The target is a nucleotide-binding protein of the universal stress protein (UspA) family from Neolewinella, or possibly one domain of it. Its binding site spans strands, loops and helices toward the C-terminus.

Target sequence: MNKILVPVDFSTASAAALRFATYLSEATGLQLSVIHVYNSLISSNRPETPEERAAAREALRKELRQFTEAHVFSSSAINTVETILAEGVPPVYIKWRSQDENVAFIIMGGIGTGVGGKLDLFGGIAQQVSDGGGCPVILIPRGFTDELMRKTAKLWRGVAAGM

Starting minibinder: MSEITIRVTYRRRDGRLTVKVEVEAPDGSEIFPIVILIDSPADDGSVRVISDDNVIIVIIYLPDSDSEPEVTYRFRRR

Computed backbone of the complex, before any changes:
Amino acid sequence: MNKILVPVDFSTASAAALRFATYLSEATGLQLSVIHVYNSLISSNRPETPEERAAAREALRKELRQFTEAHVFSSSAINTVETILAEGVPPVYIKWRSQDENVAFIIMGGIGTGVGGKLDLFGGIAQQVSDGGGCPVILIPRGFTDELMRKTAKLWRGVAAGM
Amino acid sequence: MSEITIRVTYRRRDGRLTVKVEVEAPDGSEIFPIVILIDSPADDGSVRVISDDNVIIVIIYLPDSDSEPEVTYRFRRR
Repeated sequence: MNKILVPVDFSTASAAALRFATYLSEATGLQLSVIHVYNSLISSNRPETPEERAAAREALRKELRQFTEAHVFSSSAINTVETILAEGVPPVYIKWRSQDENVAFIIMGGIGTGVGGKLDLFGGIAQQVSDGGGCPVILIPRGFTDELMRKTAKLWRGVAAGM
Repeated sequence: MSEITIRVTYRRRDGRLTVKVEVEAPDGSEIFPIVILIDSPADDGSVRVISDDNVIIVIIYLPDSDSEPEVTYRFRRR
């Protein structure tokens, strides 16, 4: 096992996930694998030529590269990062990738609020990936500052030892 | 002294997994960010909690069962 899988959809939640993954990569030495899964059936409302589809895919590849460079702030992590652009159904593809023996765990963001109350895992990609996947799934909260991310990543040896 | 109660419930129904984590600090203490780690499948359902500074890490070991277990964990924050 040598990879941290980080699914991104270019949202602020996935940015937070990728930043925390960077702290964990530094703490563990694991490689980041940043993946974006797009579903072409929902990305188009009119027929496109093969050239237009290729251009749209290349635009996504550039966006993925830019997003990765913006949030993978460690020089060691960015020098080894893998980026993957895939066409498919996001929860299905991500769960399939999680079964790769080289994936140690997945980091996803955007779970509920913890302020004074309840946190619910609700429908969506994170819930589907967490059920019977090939590896552990880490879900990070909203409002997870870089300071807290760094402190949490330092605790990771204790988490790993208890697993 | 703050006592924090963490209740974890999960349900598998019709092939869907639902996980709920409830955190109560009845004395009005600050609510910390919660990182959830889900490890599935596990032999028996269990919850571990690790707390340091202002972070709570909840590790949920999910069994391969279709029951609706509820696990309650209580701890005092340092």

All structures and outcomes here come from computation, not experiment. Each round is compared with the reference, the best design so far. Substitutions are in the 78-residue binder, and residues numbered above 100 are the target's.

Q: Thr18, on binder strand 2, grazes target Gln127. What does threonine 18 to arginine do?

A: The design ranks better and becomes the reference. Arg18 forms a salt bridge with Asp120 and lies against Phe122, probably because it has the reach and positive charge that threonine lacks.

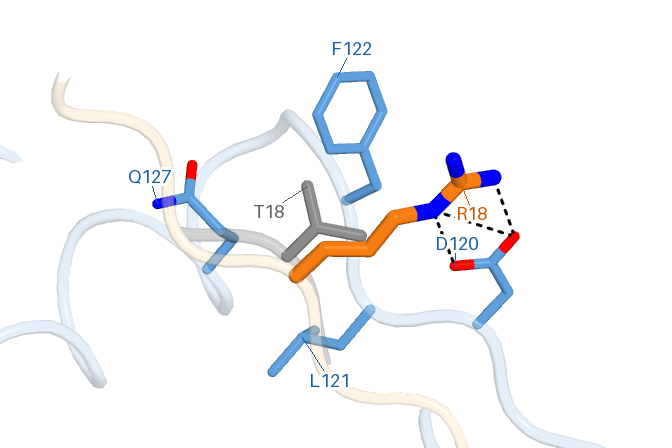
Threonine 18 (gray) to arginine (orange), with target Asp120 and Phe122 (blue). These views use one predicted model apiece and draw its polar contacts as dashes; the discussion ignores those that don't recur across predictions.

Q: On strand 4, Arg48 hydrogen-bonds to the Gly158 backbone, and Ile50 touches Gly158 and Val159. How about arginine 48 to tyrosine with isoleucine 50 to leucine?

A: The rank is about the same, so the reference stays. The binder shifts, with Tyr48 brushing Gly162 and Leu50 retaining Val159. New strand 3 contacts may offset the losses.

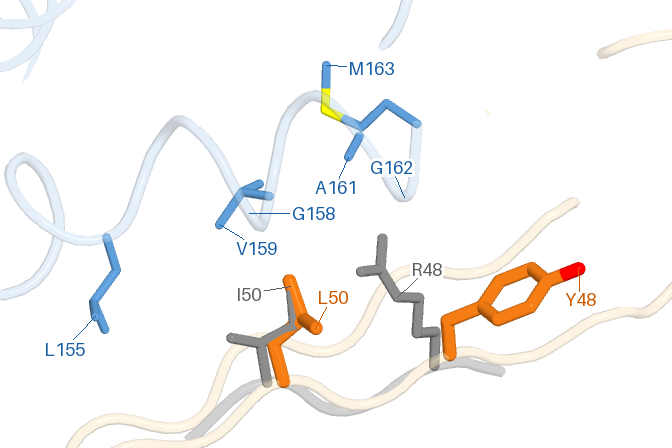
Arginine 48 to tyrosine and isoleucine 50 to leucine, near Val159 and Gly162.

Q: Ile38, on strand 3, touches Ser130 and pairs backbones with Val137. What follows from isoleucine 38 to leucine?

A: It ranks worse. Leucine keeps those contacts and adds Leu121 and Leu139, but binder Pro41 and Ile50 each lose a contact. Its different branching may disturb the surrounding fit.

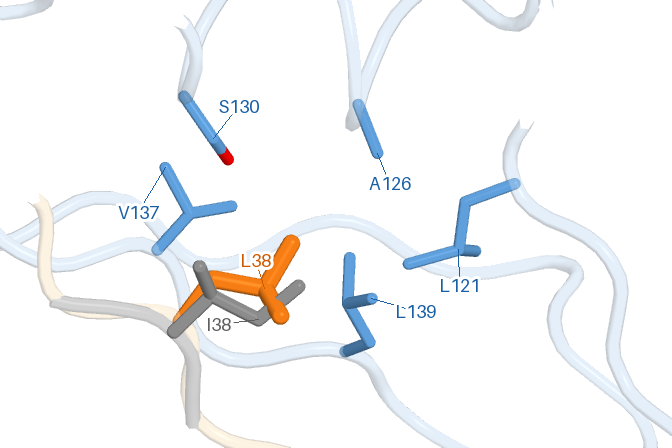
Isoleucine 38 to leucine, near Leu121, Ser130 and Leu139.

Q: Phe32, on strand 3, has no lasting target contact. Does phenylalanine 32 to leucine matter?

A: The ranking hardly moves, and phenylalanine stays. Leucine finds no partner either, which may explain the tie.

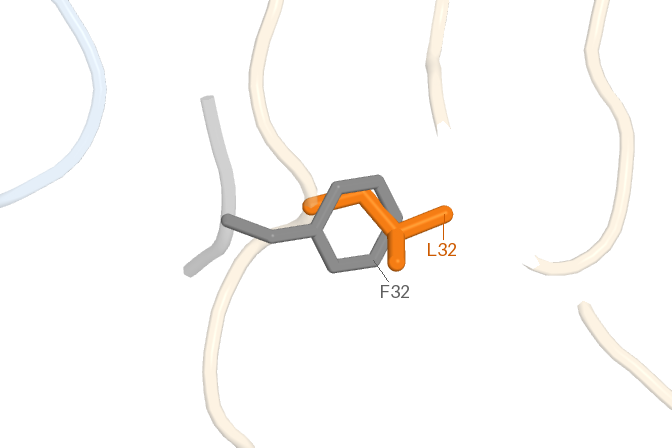
Phenylalanine 32 to leucine, with no target residue nearby.

Q: Val21, on strand 2, touches Thr113 and Leu119 and bonds to the latter's backbone. How does valine 21 to isoleucine fare?

A: Worse than the reference. The backbone bond survives but the side-chain packing goes, suggesting that the extra carbon fits poorly.

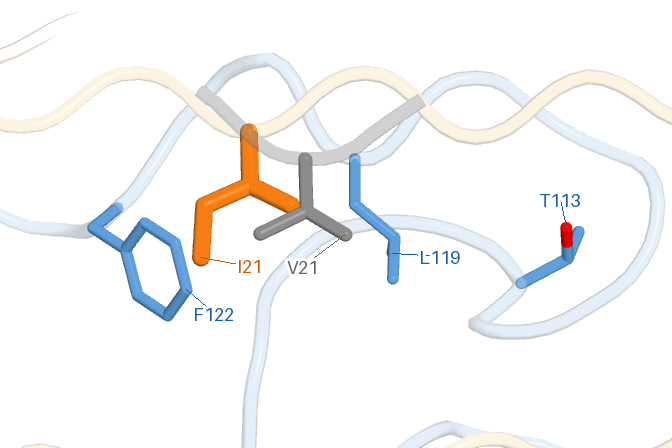
Valine 21 to isoleucine, near Thr113 and Leu119.

Q: Arg18 engages Asp120 and Phe122, while loop residue Ile31 has no steady partner. What about arginine 18 to proline with isoleucine 31 to proline?

A: This pair ranks far worse. Pro18 touches Gln127, Pro31 stays free, and both the salt bridge and Val19's backbone bond to Leu121 disappear. Proline lacks an amide hydrogen and may distort the strand, though neither substitution is tested alone.

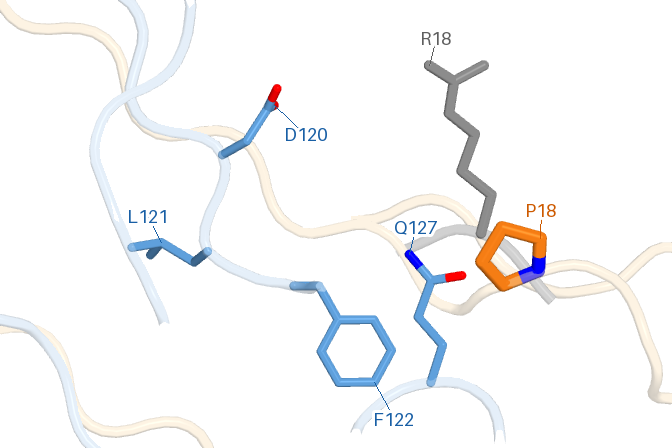
Arginine 18 to proline, near Asp120, Phe122 and Gln127.

Q: Ile36, on strand 3, touches Leu119 and Leu139 and bonds to the latter's backbone. What if isoleucine 36 to valine accompanies arginine 18 to proline, again replacing Asp120's partner?

A: The result is roughly a tie, and neither is kept. Pro18 only skims Phe122 and Gln127. The binder repositions, with Val36 against Ile138 and Trp156 and Val35 taking over the Leu139 bond. This arrangement may compensate for the strand 2 losses.

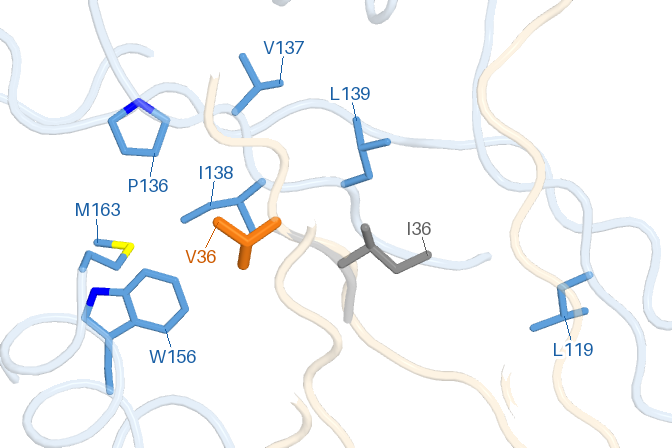
Isoleucine 36 to valine, near Ile138, Leu139 and Trp156.

Q: Lys20, on strand 2, rests against Asp120. What comes of lysine 20 to tyrosine?

A: It ranks about level, leaving the reference in place. Tyr20 touches Lys118 and Asp120 in a shifted pose. New packing elsewhere perhaps balances losses that include Arg12's salt bridge with Asp131.

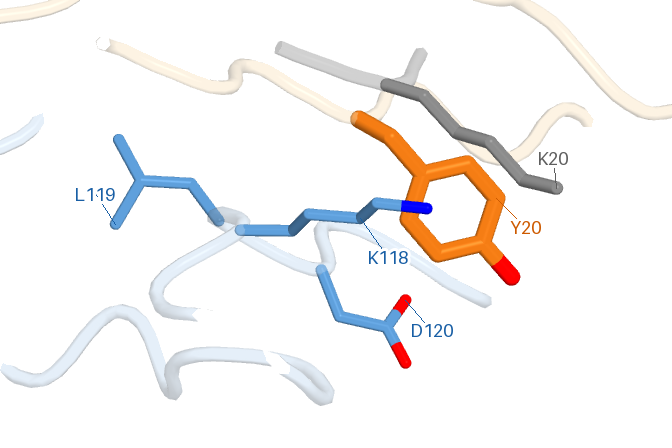
Lysine 20 to tyrosine, near Lys118 and Asp120.

Q: Loop residue Glu30 has no stable contact, and Arg48 bonds to Gly158. How do glutamate 30 to isoleucine and arginine 48 to histidine fare?

A: They rank worse. Neither new residue holds the target. The lost Gly158 bond is an incomplete explanation, since earlier ties lose it too.

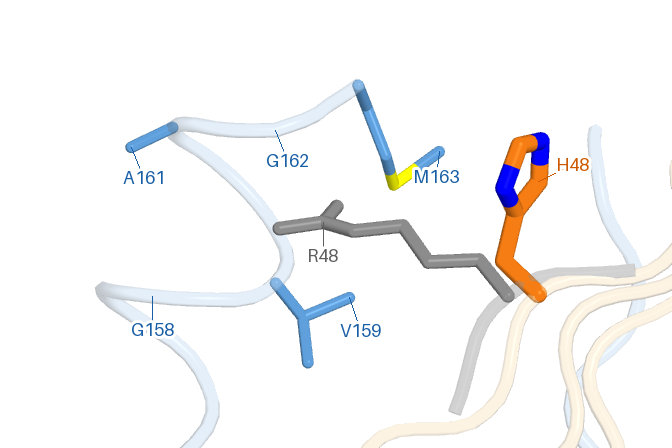
Arginine 48 to histidine, near Gly158 and Gly162.

Q: Pro33, on strand 3, touches Pro141 and Leu148, and Tyr61, on strand 5, bonds to the Gly162 backbone. What about proline 33 to tyrosine with tyrosine 61 to tryptophan?

A: Together they rank better, and both enter the reference. Tyr33 hydrogen-bonds to the Gly117 backbone, Trp61 lies against Gly162 and Met163, and a shift in pose brings Phe32 onto Gly143 and Leu148. Removing proline may let strand 3 realign, but either substitution could supply the gain.

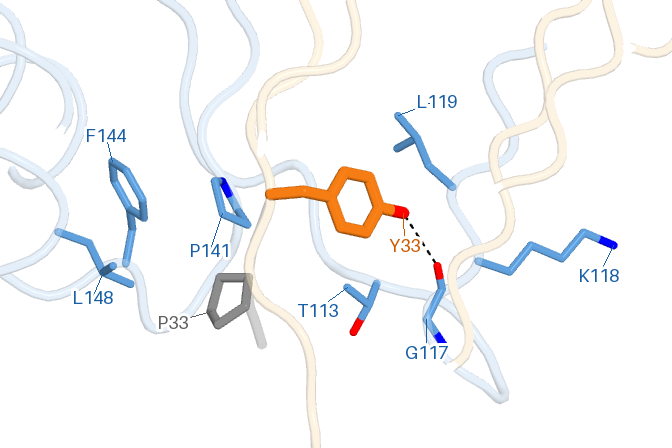
Proline 33 to tyrosine, with Gly117, Pro141 and Leu148.

Q: On strand 2, Arg16 and Arg18 both touch Phe122, and Arg18 pairs with Asp120. What do arginine 16 to tyrosine and arginine 18 to valine do?

A: The design ranks worse. Tyr16 meets Gln128, while Val18 scarcely reaches Gln127. Losing the salt bridge and Val19's backbone bond probably loosens this strand.

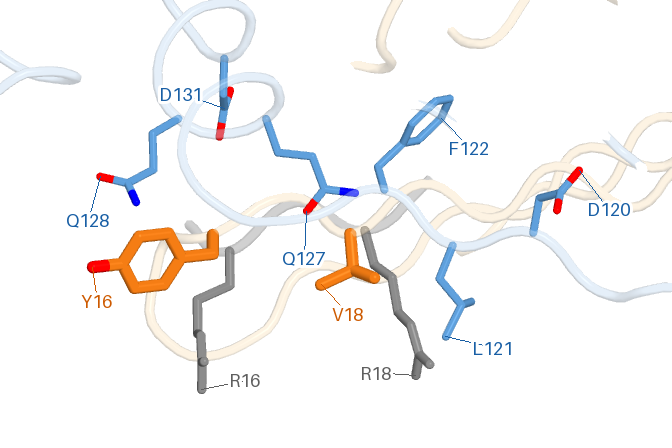
Arginine 16 to tyrosine and arginine 18 to valine, near Asp120, Phe122 and Gln128.

Q: Glu24, on strand 2, makes no consistent contact. What happens with glutamate 24 to tyrosine?

A: It ranks far worse, and no reliable pose emerges. The contacts do not explain why.

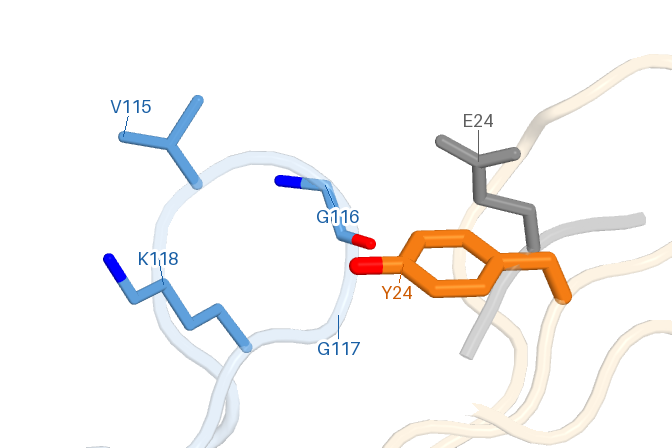
Glutamate 24 to tyrosine, overlaid on the reference pose near Gly116 and Lys118.

Q: Arg12, on strand 1, forms a salt bridge with Asp131, and Leu17, on strand 2, touches Gln127 and Asp131. How about arginine 12 to tyrosine with leucine 17 to glutamate?

A: A worse rank follows. Tyr12 has no steady partner, and Glu17 puts negative charge beside Asp131, likely turning attraction into repulsion.

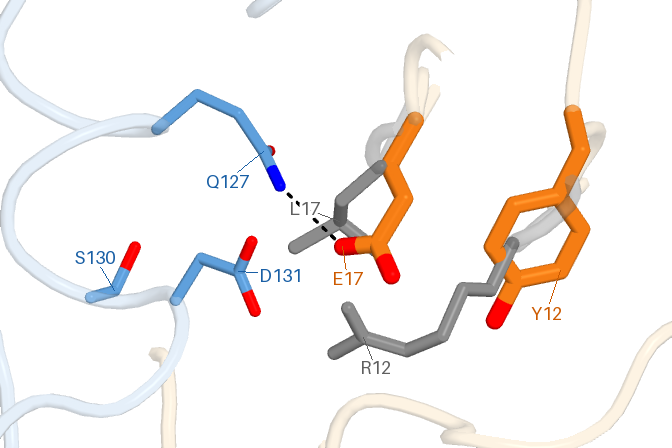
Arginine 12 to tyrosine and leucine 17 to glutamate, near Asp131.

Q: On strand 3, Ile34 touches the target's Phe20, Ile140, Phe144 and Thr152, while Ile38 now meets Pro136 and Met163. What follows from isoleucine 34 to methionine with isoleucine 38 to phenylalanine?

A: The variant ranks far worse and cannot be placed with confidence. Longer or bulkier side chains may not fit these largely nonpolar sites, though each one's share is unknown.

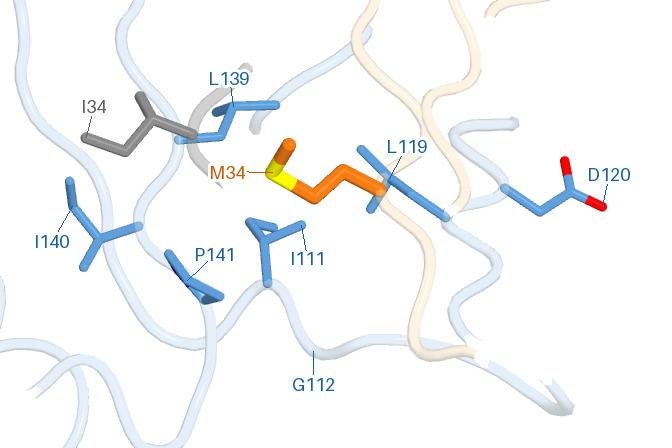
Isoleucine 34 to methionine, overlaid on the reference pose near Leu139 and Ile140.

Q: Phe32 touches Gly143 and Leu148, and Val55, on strand 5, meets helix residues Lys151, Thr152 and Leu155. What of phenylalanine 32 to alanine with valine 55 to alanine?

A: This round ranks far worse, with the pose left uncertain. Alanine's methyl group is probably too small to preserve packing at one or both sites.

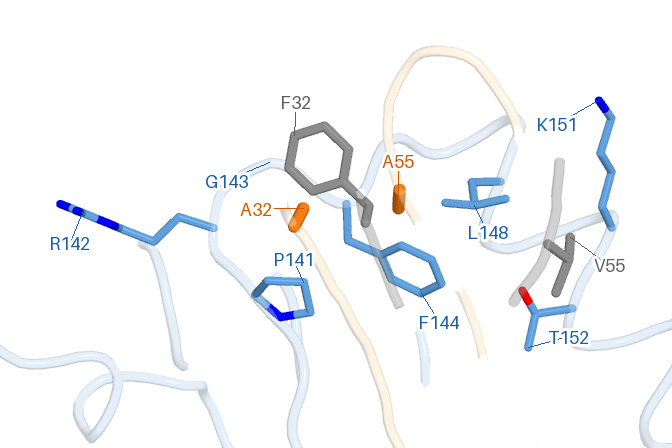
Phenylalanine 32 and valine 55 to alanine, near Gly143, Leu148 and Thr152.

Q: Val19, on strand 2, holds Leu121 through backbone and side chain, and Ile38 touches Pro136 and Met163. How do valine 19 to isoleucine and isoleucine 38 to leucine fare?

A: They rank better and are kept. Ile19 preserves both contacts, Leu38 touches only Pro136, and binder Asp39 no longer sits close to the like-charged Asp131. Glu30 also gains Gly114, and Phe32 gains Pro141. Leu38 ranks worse in the earlier pose, so its changed surroundings or Ile19 may make the difference.

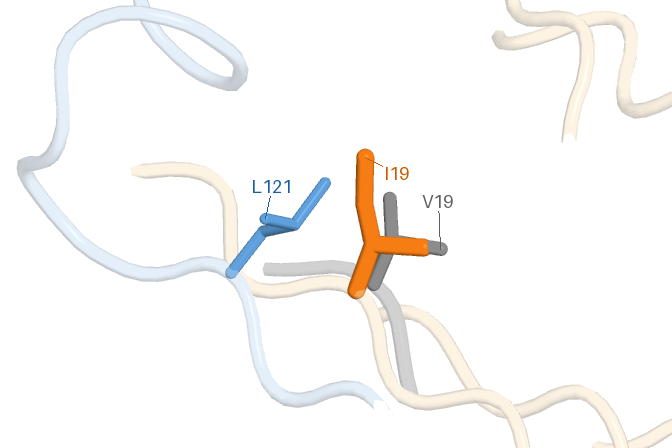
Valine 19 to isoleucine, beside Leu121.

This last design is the best overall, ranking far better than the start, with a confidently predicted interface. It carries the new residues Arg18, Ile19, Tyr33, Leu38 and Trp61.

Final sequence: MSEITIRVTYRRRDGRLRIKVEVEAPDGSEIFYIVILLDSPADDGSVRVISDDNVIIVIIWLPDSDSEPEVTYRFRRR

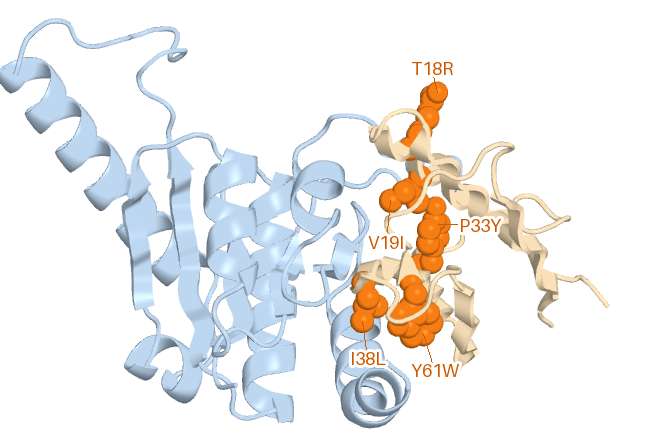
The final complex, with the target pale blue, the binder pale orange and substituted side chains as orange spheres.

The predictions favor a binder that pairs backbones with two stretches of the target: binder positions 19, 21 and 23 with Leu121, Leu119 and Gly117, and positions 35 and 37 with Leu139 and Val137. Branched nonpolar side chains suit 19, 21 and 34 through 38, as well as 50, 55 and 57 against the helix. The best model places aromatics at 32, 33 and 61, and arginines at 12 and 18 opposite Asp131 and Asp120.

They disfavor isoleucine at 21 and tyrosine at 24. Paired substitutions also suggest avoiding added negative charge near Asp131, longer or bulkier residues at 34 and 38, alanines at 32 and 55, and prolines at 18 and 31 together.